Scientist: The starting design is an antibody Fv against a calcium-binding domain from Hexamita inflata.

The target is: MPKYSIEQFENMFKEADVNKDHKISLPEIISYLLSKSMKVNEDRTKKYFAMFDKDQSQYLDIKEWVRLMEVLYGDE

The starting design is: VH: QVQLVQSGAEVKKPGASVKVSCKAFGYTFTDYEIHWVRQAPGQGLEWVGWIEPKNGLTNYAQKFQGRVTMTRDTSISTAYMELSRLRSDDTAVYYCARFDWLRARLDIWGQGTMVTVSS VL: DIQMTQSPSSVSASVGDRVTIACRASESVGRFLNWYQQRPGKAPQLLIYAAKRLQSGVPSRFSGSGSGTDFTLTINSLQPEDFATYYCQQGLFYPLTFGGGTKLEIK

A model of the two together, with the target as the first chain:
């Protein structure tokens, strides 16, 4: 069974979105993951952040976040 | 009932353009991407591209760059795909399909539109 | 682009048989692997999403397995209506890419 459900990834977004603006930047993502003692490969995270940021806004919404988390941690 | 309904079959000559419509029913049109997938007779499925109806953002497969244009009219929940400078190997059934971003799946498909390109 | 390699390209089997179809992605797609059924003359229909989850209305004789790069669709107790072509498709990265298809023929 995967370690994380899609619903858990959604809840992590809500926790990581400290300012409640419904979007999260790459620095905020990395800071959040480190605060949870998760394995972080910054180059890989940056690559997939850029791929999922469809409008190139430099932020991910919750749907884009779930996709990022799936590629980084969905196999665990 | 959630469904996608496409425009009817088209017969075109080489060099012409075709515009296929895809009307959405039973869901909030702006919440999902619309993807276009084609299938030449006896062949597999080939992804053409997508449009995000909320903002009009598009992404096209490299093979179709410069010849395909995807648009939408949110007031009538309709997506369009226009393919220009048609050639005989563009003969295919063209499908629109709804993309559920969260689960990364094409969960609702239109019935398909046959486009025949012949001289 | 992610290459999806599907095997076999065709298979003949009898009603009641168990059939297994393989799909391999050229790099990890996590669990974002879908299976579609296409009956002759019809649009594709989603069978399995997220590698293992049955789409609503799909019979329980269909199941999916795998994650990352190697995936399998299994049809238990094959029925006459399962005569169709089956496609895998990765949904994680654009461009979305499909396997080449597996034509299932009933003996």
């Amino acid at each position: 069974m995967p370690k994380y459900s899609i619903e858990q990834f959604e809840n992590m977004f809500k926790e990581a979105d400290v300012n409640k603006d419904h979007k999260i930047s790459l620095p905020e993502i990395i800071s959040y993951l480190l605060s949870k003692s998760m394995k972080v490969n910054e180059d890989r995270t940056k690559k997939y952040f850029a791929m999922f940021d469809k409008d190139q806004s430099q932020y991910l919404d919750i749907k884009e976040w779930v996709r990022l988390m799936e590629v980084l941690y969905g196999d665990e | 009932q959630v469904q996608l309904v496409q425009s009817g079959a088209e017969v075109k000559k080489p060099g012409a353009s075709v515009k296929v419509s895809c009307k959405a029913f039973g869901y909030t049109f702006t919440d999902y991407e619309i993807h276009w997938v084609r299938q030449a007779p006896g062949q597999g499925l080939e992804w053409v591209g997508w449009i995000e109806p909320k903002n009009g953002l598009t992404n096209y497969a490299q093979k179709f760059q410069g010849r395909v244009t995807m648009t939408r009219d949110t007031s009538i929940s309709t997506a369009y795909m226009e393919l220009s400078r048609l050639r005989s190997d563009d003969t295919a059934v063209y499908y629109c399909a709804r993309f559920d971003w969260l689960r990364a799946r094409l969960d609702i498909w239109g019935q398909g539109t046959m486009v025949t390109v012949s001289s | 682009d992610i290459q999806m390699t599907q095997s076999p390209s065709s298979v003949s089997a009898s009603v009641g048989d168990r059939v297994t179809i393989a799909c391999r992605a050229s790099e990890s797609v996590g669990r974002f692997l879908n299976w579609y059924q296409q009956r002759p003359g019809k649009a594709p229909q989603l069978l399995i999403y997220a590698a293992k989850r049955l789409q609503s209305g799909v019979p329980s004789r269909f199941s999916g397995s795998g994650s990352g790069t190697d995936f399998t669709l299994t049809i238990n107790s094959l029925q006459p209506e399962d005569f169709a072509t089956y496609y895998c498709q990765q949904g994680l990265f654009y461009p979305l890419t499909f396997g080449g298809g597996t034509k299932l023929e009933i003996k």

How does it sit?

Colleague: Every structure and binding effect here comes from computation, not experiment. Numbering runs sequentially along each chain.

Heavy-chain E33 and E52 form salt bridges with target K54, a loop residue flanked by heavy-chain W50 and L57. CDR-H3 rests on the target helix carrying K63, V66 and R67. CDR-L1 meets target E70 further along it, while CDR-L3 covers target Y48, M51 and F52 on another helix. Each trial mutates the parent, the best design so far, and only improvements carry forward.

Scientist: Heavy-chain A104, in CDR-H3, just grazes target R67. Does A104L hurt binding?

Colleague: Yes, it is predicted to hurt. The variant has no reliable pose, so the cause is uncertain, though leucine may be too bulky here.

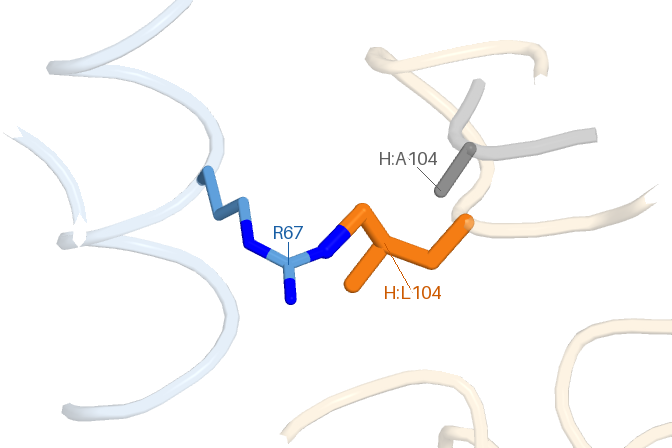
Heavy-chain A104L beside target R67, with the old side chain gray, the new one orange and the target blue. Each close-up shows one of several predicted models, with close polar atoms joined by dashes; some don't hold up in repeat predictions, and the text doesn't count them.

Scientist: Heavy-chain D31, in CDR-H1, makes a backbone hydrogen bond to target K63. Should I worry that D31Q might wreck binding?

Colleague: No, it seems to leave predicted binding alone, and the parent stays. Glutamine finds no lasting contact, which suggests that bond contributes little.

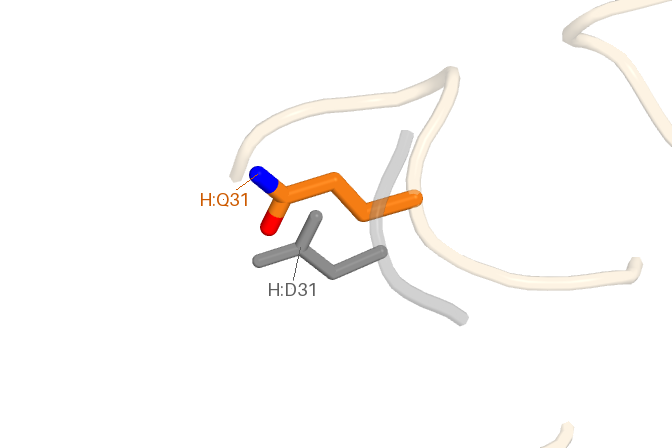
Heavy-chain D31Q, with no target residue near enough to draw.

Scientist: Heavy-chain W101, in CDR-H3, lies against target K63, E64 and R67, with a backbone hydrogen bond to R67. Would ordering W101Y give me a better binder?

Colleague: Yes, a better one by prediction, and it becomes the parent. Tyrosine keeps those contacts and adds target K54. Heavy-chain L102 also reaches target K63, and light-chain R31 and F32 reach target I6. The smaller ring may let the surfaces settle closer.

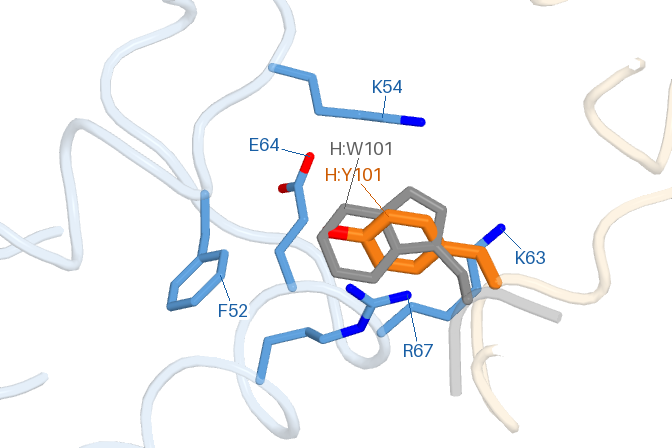
Heavy-chain W101Y among target F52, K54, K63, E64 and R67.

Scientist: That tyrosine now touches target K54, K63, E64 and R67, all charged. Does heavy-chain Y101R hurt?

Colleague: Yes, modelled binding weakens. Arginine forms a salt bridge with target D61 and still touches K63, but brings positive charge close to both lysines. Repulsion and lost ring packing probably outweigh the bridge.

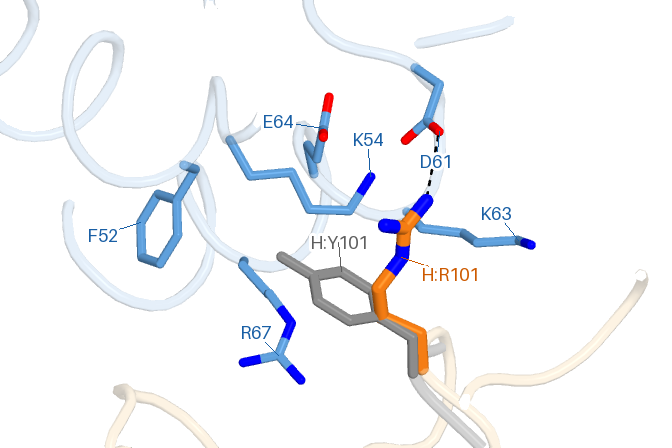
Heavy-chain Y101R with target K54, D61, K63 and R67.

Scientist: Heavy-chain Y101L replaces the same ring without adding charge. Should I be worried?

Colleague: Yes, binding is predicted to worsen sharply. No dependable pose emerges, but perhaps a branched side chain cannot replace a flat ring against the long lysine and arginine stems.

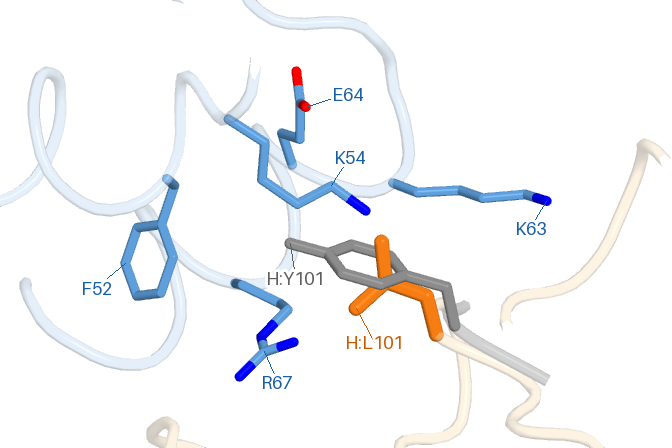
Heavy-chain Y101L amid target F52, K54, K63, E64 and R67.

Scientist: Light-chain R31, in CDR-L1, touches target P2 and I6 and hydrogen-bonds to the Y4 backbone. It also holds target E70 through packing, a salt bridge and a backbone hydrogen bond. Would R31L give me a better binder?

Colleague: No, a far worse one is predicted. It cannot be placed with confidence, but leucine lacks the charge and side-chain hydrogen bonding that probably anchor this loop.

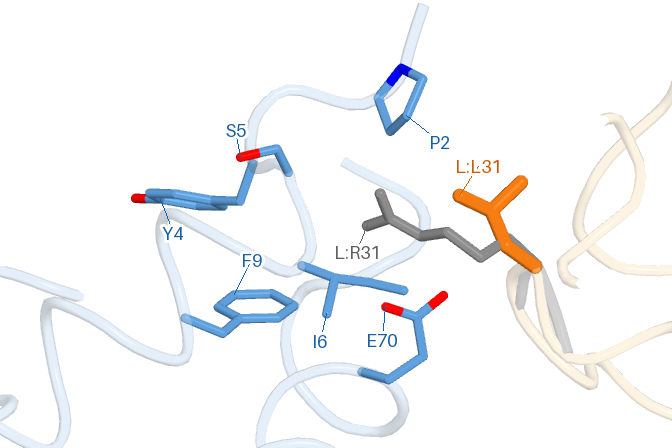
Light-chain R31L laid onto the parent's pose, near target P2, Y4, I6 and E70.

Scientist: Does light-chain R31P, replacing that same partner of target E70, hurt binding?

Colleague: Yes, severely in the prediction, and the pose is unresolved. Proline cannot form the salt bridge and may also distort the loop.

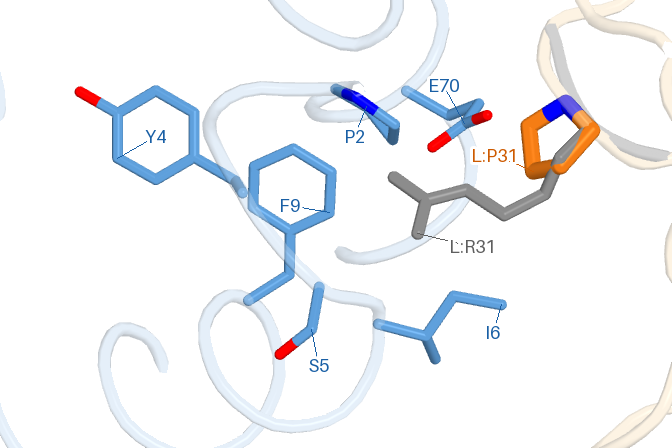
Light-chain R31P overlaid on the parent's pose, with target P2, Y4, I6 and E70.

Scientist: Light-chain R31G removes the side chain reaching target E70 altogether. Is that cause for worry?

Colleague: Yes, binding is expected to worsen. Glycine only brushes target D75, so losing arginine's contacts is the likely cost. The contacts don't explain why it suffers less than leucine or proline.

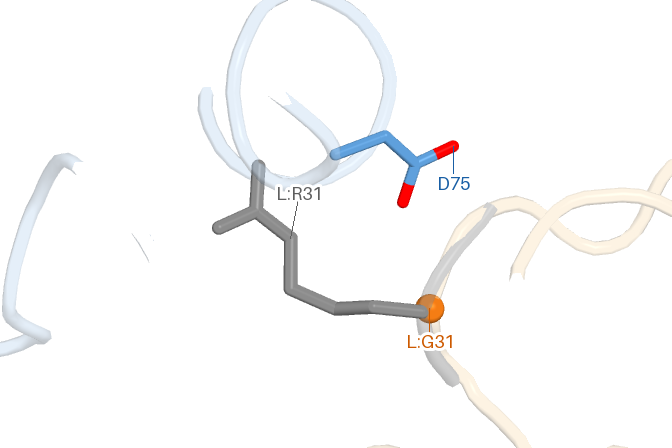
Light-chain R31G near target D75, with the parent laid onto the variant's pose.

Scientist: Tyrosine is large and can hydrogen-bond. Would ordering light-chain R31Y improve on the arginine at target E70?

Colleague: No, predicted binding is much worse. There is no trustworthy pose, but these substitutions together suggest that size and polarity cannot stand in for a long, positive side chain.

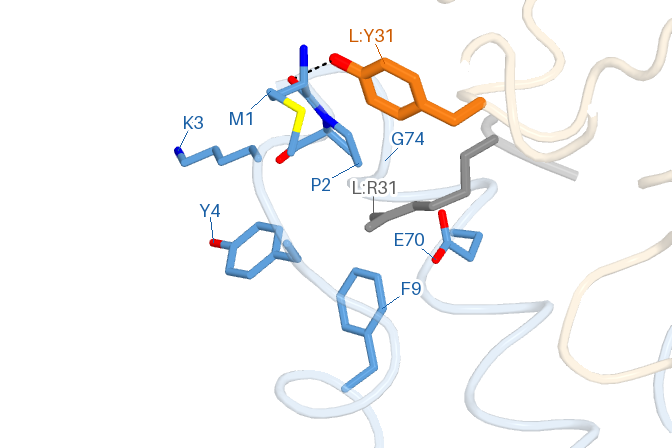
Light-chain R31Y with target P2, Y4, F9, E70 and G74.

Scientist: Light-chain F93, in CDR-L3, nestles against target Y48, M51, F52 and V71. Does F93Y hurt?

Colleague: Yes, computed binding declines. The placement is uncertain, though the added hydroxyl may be costly to bury in this hydrophobic patch.

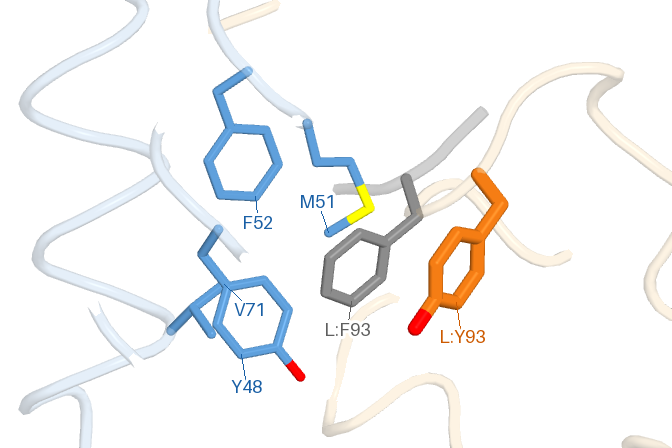
Light-chain F93Y beside target Y48, M51, F52 and V71.

Scientist: Heavy-chain Y101 sits on target K54, K63, E64 and R67, while light-chain G30, in CDR-L1, skims target E70 and D75. Should I worry about combining Y101F and G30I?

Colleague: No, the pair is predicted to enhance binding, and both enter the parent. Phenylalanine keeps tyrosine's contacts, and isoleucine meets target V71. The pose shifts: light-chain R31 leaves target Y4 and I6 and hydrogen-bonds to the backbones of E70 and D75. Light-chain S28 loses its bond to target D75, while heavy-chain D31 regains its bond to target K63. Added hydrophobic contact may help, but neither mutation can be credited alone.

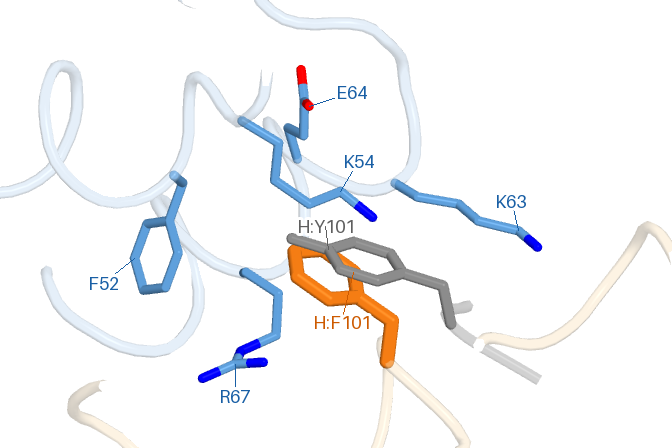
Heavy-chain Y101F among target F52, K54, K63, E64 and R67.

Scientist: Light-chain L92, in CDR-L3, now leans on target Y48 and F52. Would L92Q give me a better binder?

Colleague: No, a worse one, by prediction. Glutamine makes a backbone hydrogen bond to target R67 but gives up that packing, and light-chain R31 loses its bond to target D75. A polar amide probably suits those aromatic rings poorly.

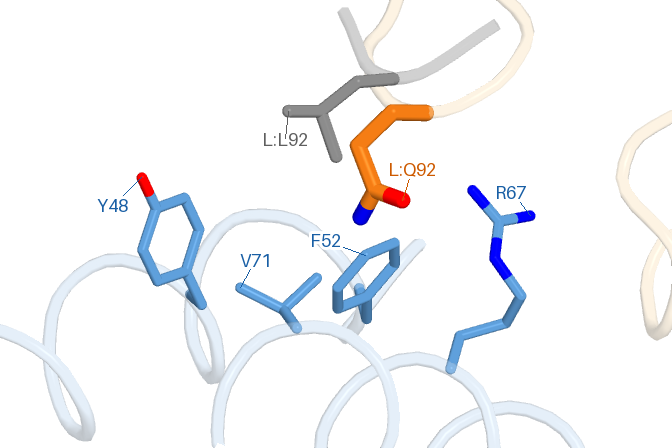
Light-chain L92Q with target Y48, F52, R67 and V71.

Scientist: Heavy-chain L102, in CDR-H3, contacts target K63 and V66. Does L102I hurt?

Colleague: No, it is predicted to help, and it carries forward. Isoleucine keeps both contacts and adds target I6, while heavy-chain F101 gains target F52. Branching nearer the backbone seems to fit this surface better.

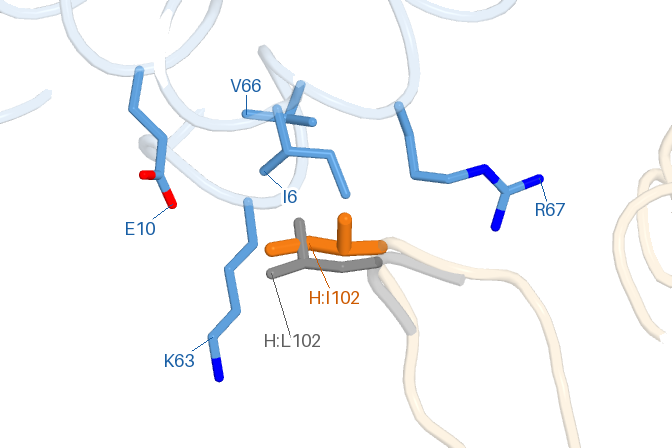
Heavy-chain L102I near target I6, E10, K63, V66 and R67.

Scientist: Heavy-chain D31 bonds to target K63, and heavy-chain F101 covers target F52, K54, K63, E64 and R67. I'm worried D31E with F101S might wreck binding. Should I be?

Colleague: Yes, a large loss is predicted. Glutamate holds no stable contact, and serine keeps only the backbone bond to target R67. Heavy-chain L57 leaves target K54, and new light-chain salt bridges to target E70 and D75 do not compensate. I suspect the missing ring, since heavy-chain D31Q is tolerated, but this trial doesn't separate the mutations.

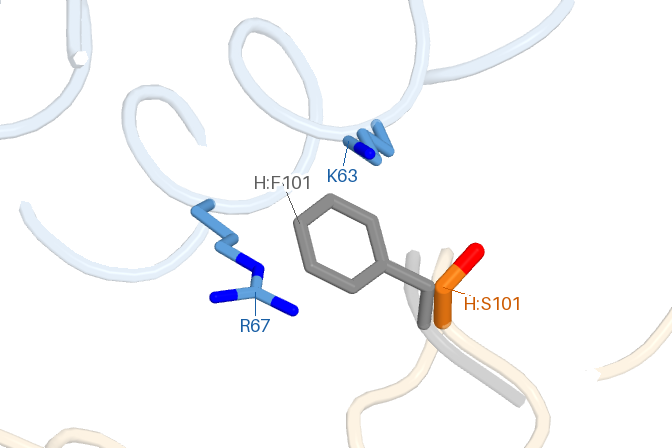
Heavy-chain F101S by target K63 and R67, with the parent laid onto the variant's pose.

Scientist: Light-chain I30 rests on target V71. Would ordering I30F get me a better binder?

Colleague: No, the modelled binder is far worse. Phenylalanine touches target Y48 and E76 as well as V71, but other contacts go: heavy-chain F101 loses target F52, light-chain R31 its bond to the target E70 backbone, and light-chain F32 target V71. The ring may wedge the interface out of alignment.

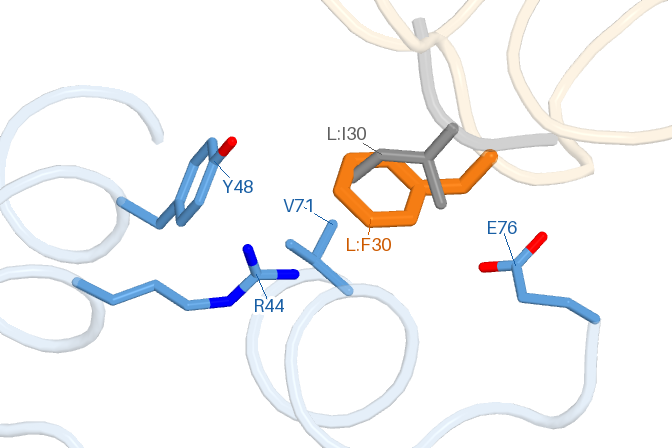
Light-chain I30F among target R44, Y48, V71 and E76.

Scientist: Heavy-chain F101 fills its site between target F52 and R67, and light-chain F32, in CDR-L1, lies on target E70 and V71. Do F101W and F32W together hurt?

Colleague: Yes, predicted binding falls steeply, with no convincing pose. The larger rings may crowd the interface, though either mutation could be mainly responsible.

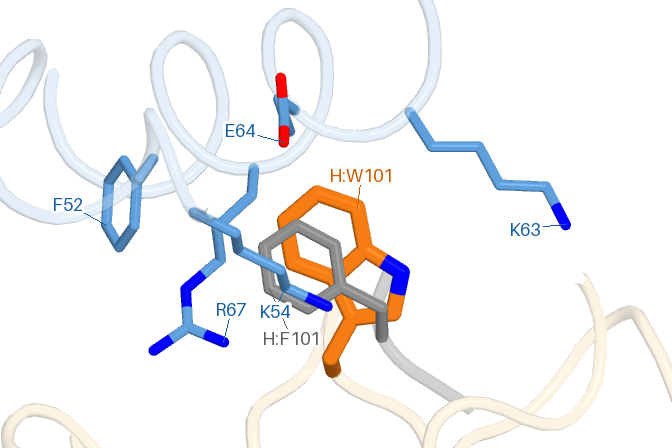
Heavy-chain F101W with target F52, K54, K63, E64 and R67.

Scientist: Light-chain F32 has those contacts with target E70 and V71, and light-chain F93 now touches target M51. Should F32L with F93I worry me?

Colleague: Yes, binding is expected to weaken. Isoleucine retains target M51, but leucine scarcely reaches R67 and V71. Light-chain L92 gains a backbone bond to target R67. Lost packing at position 32 is a plausible cause, though it isn't isolated.

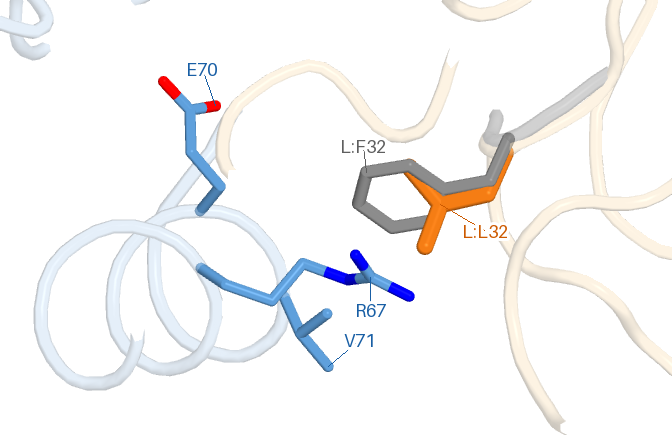
Light-chain F32L beside target R67, E70 and V71.

Scientist: Which design ranks highest overall?

Colleague: The one differing from the start by heavy-chain W101F and L102I and light-chain G30I. Its predicted binding is far better than the start's, with moderate confidence in the modelled interface.

Its sequence is: VH: QVQLVQSGAEVKKPGASVKVSCKAFGYTFTDYEIHWVRQAPGQGLEWVGWIEPKNGLTNYAQKFQGRVTMTRDTSISTAYMELSRLRSDDTAVYYCARFDFIRARLDIWGQGTMVTVSS VL: DIQMTQSPSSVSASVGDRVTIACRASESVIRFLNWYQQRPGKAPQLLIYAAKRLQSGVPSRFSGSGSGTDFTLTINSLQPEDFATYYCQQGLFYPLTFGGGTKLEIK

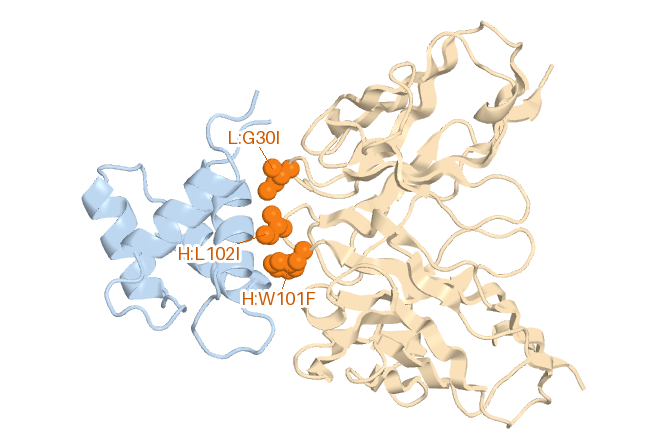
The whole final complex, with the target pale blue, the binder pale orange and side chains differing from the start as orange spheres.

Scientist: So what does this target want from a binder?

Colleague: On the heavy chain, the predictions favor phenylalanine or tyrosine at 101, against target K54, K63, E64 and R67, and isoleucine at 102, against target I6 and V66. Heavy-chain E33 and E52 still pair with target K54, though no trial tests them.

On the light chain, they favor arginine at 31 for target E70, and hydrophobic L92 and F93 for the target's Y48, M51 and F52 patch. Light-chain I30 and F32 cover target V71, with support partly from paired mutations.

The predictions argue against losing the ring or adding positive charge at heavy-chain 101, replacing light-chain R31, or putting polar groups on the hydrophobic patch. They also disfavor extra bulk in the form of leucine at heavy-chain 104 or phenylalanine at light-chain 30, where new local contacts come with losses elsewhere.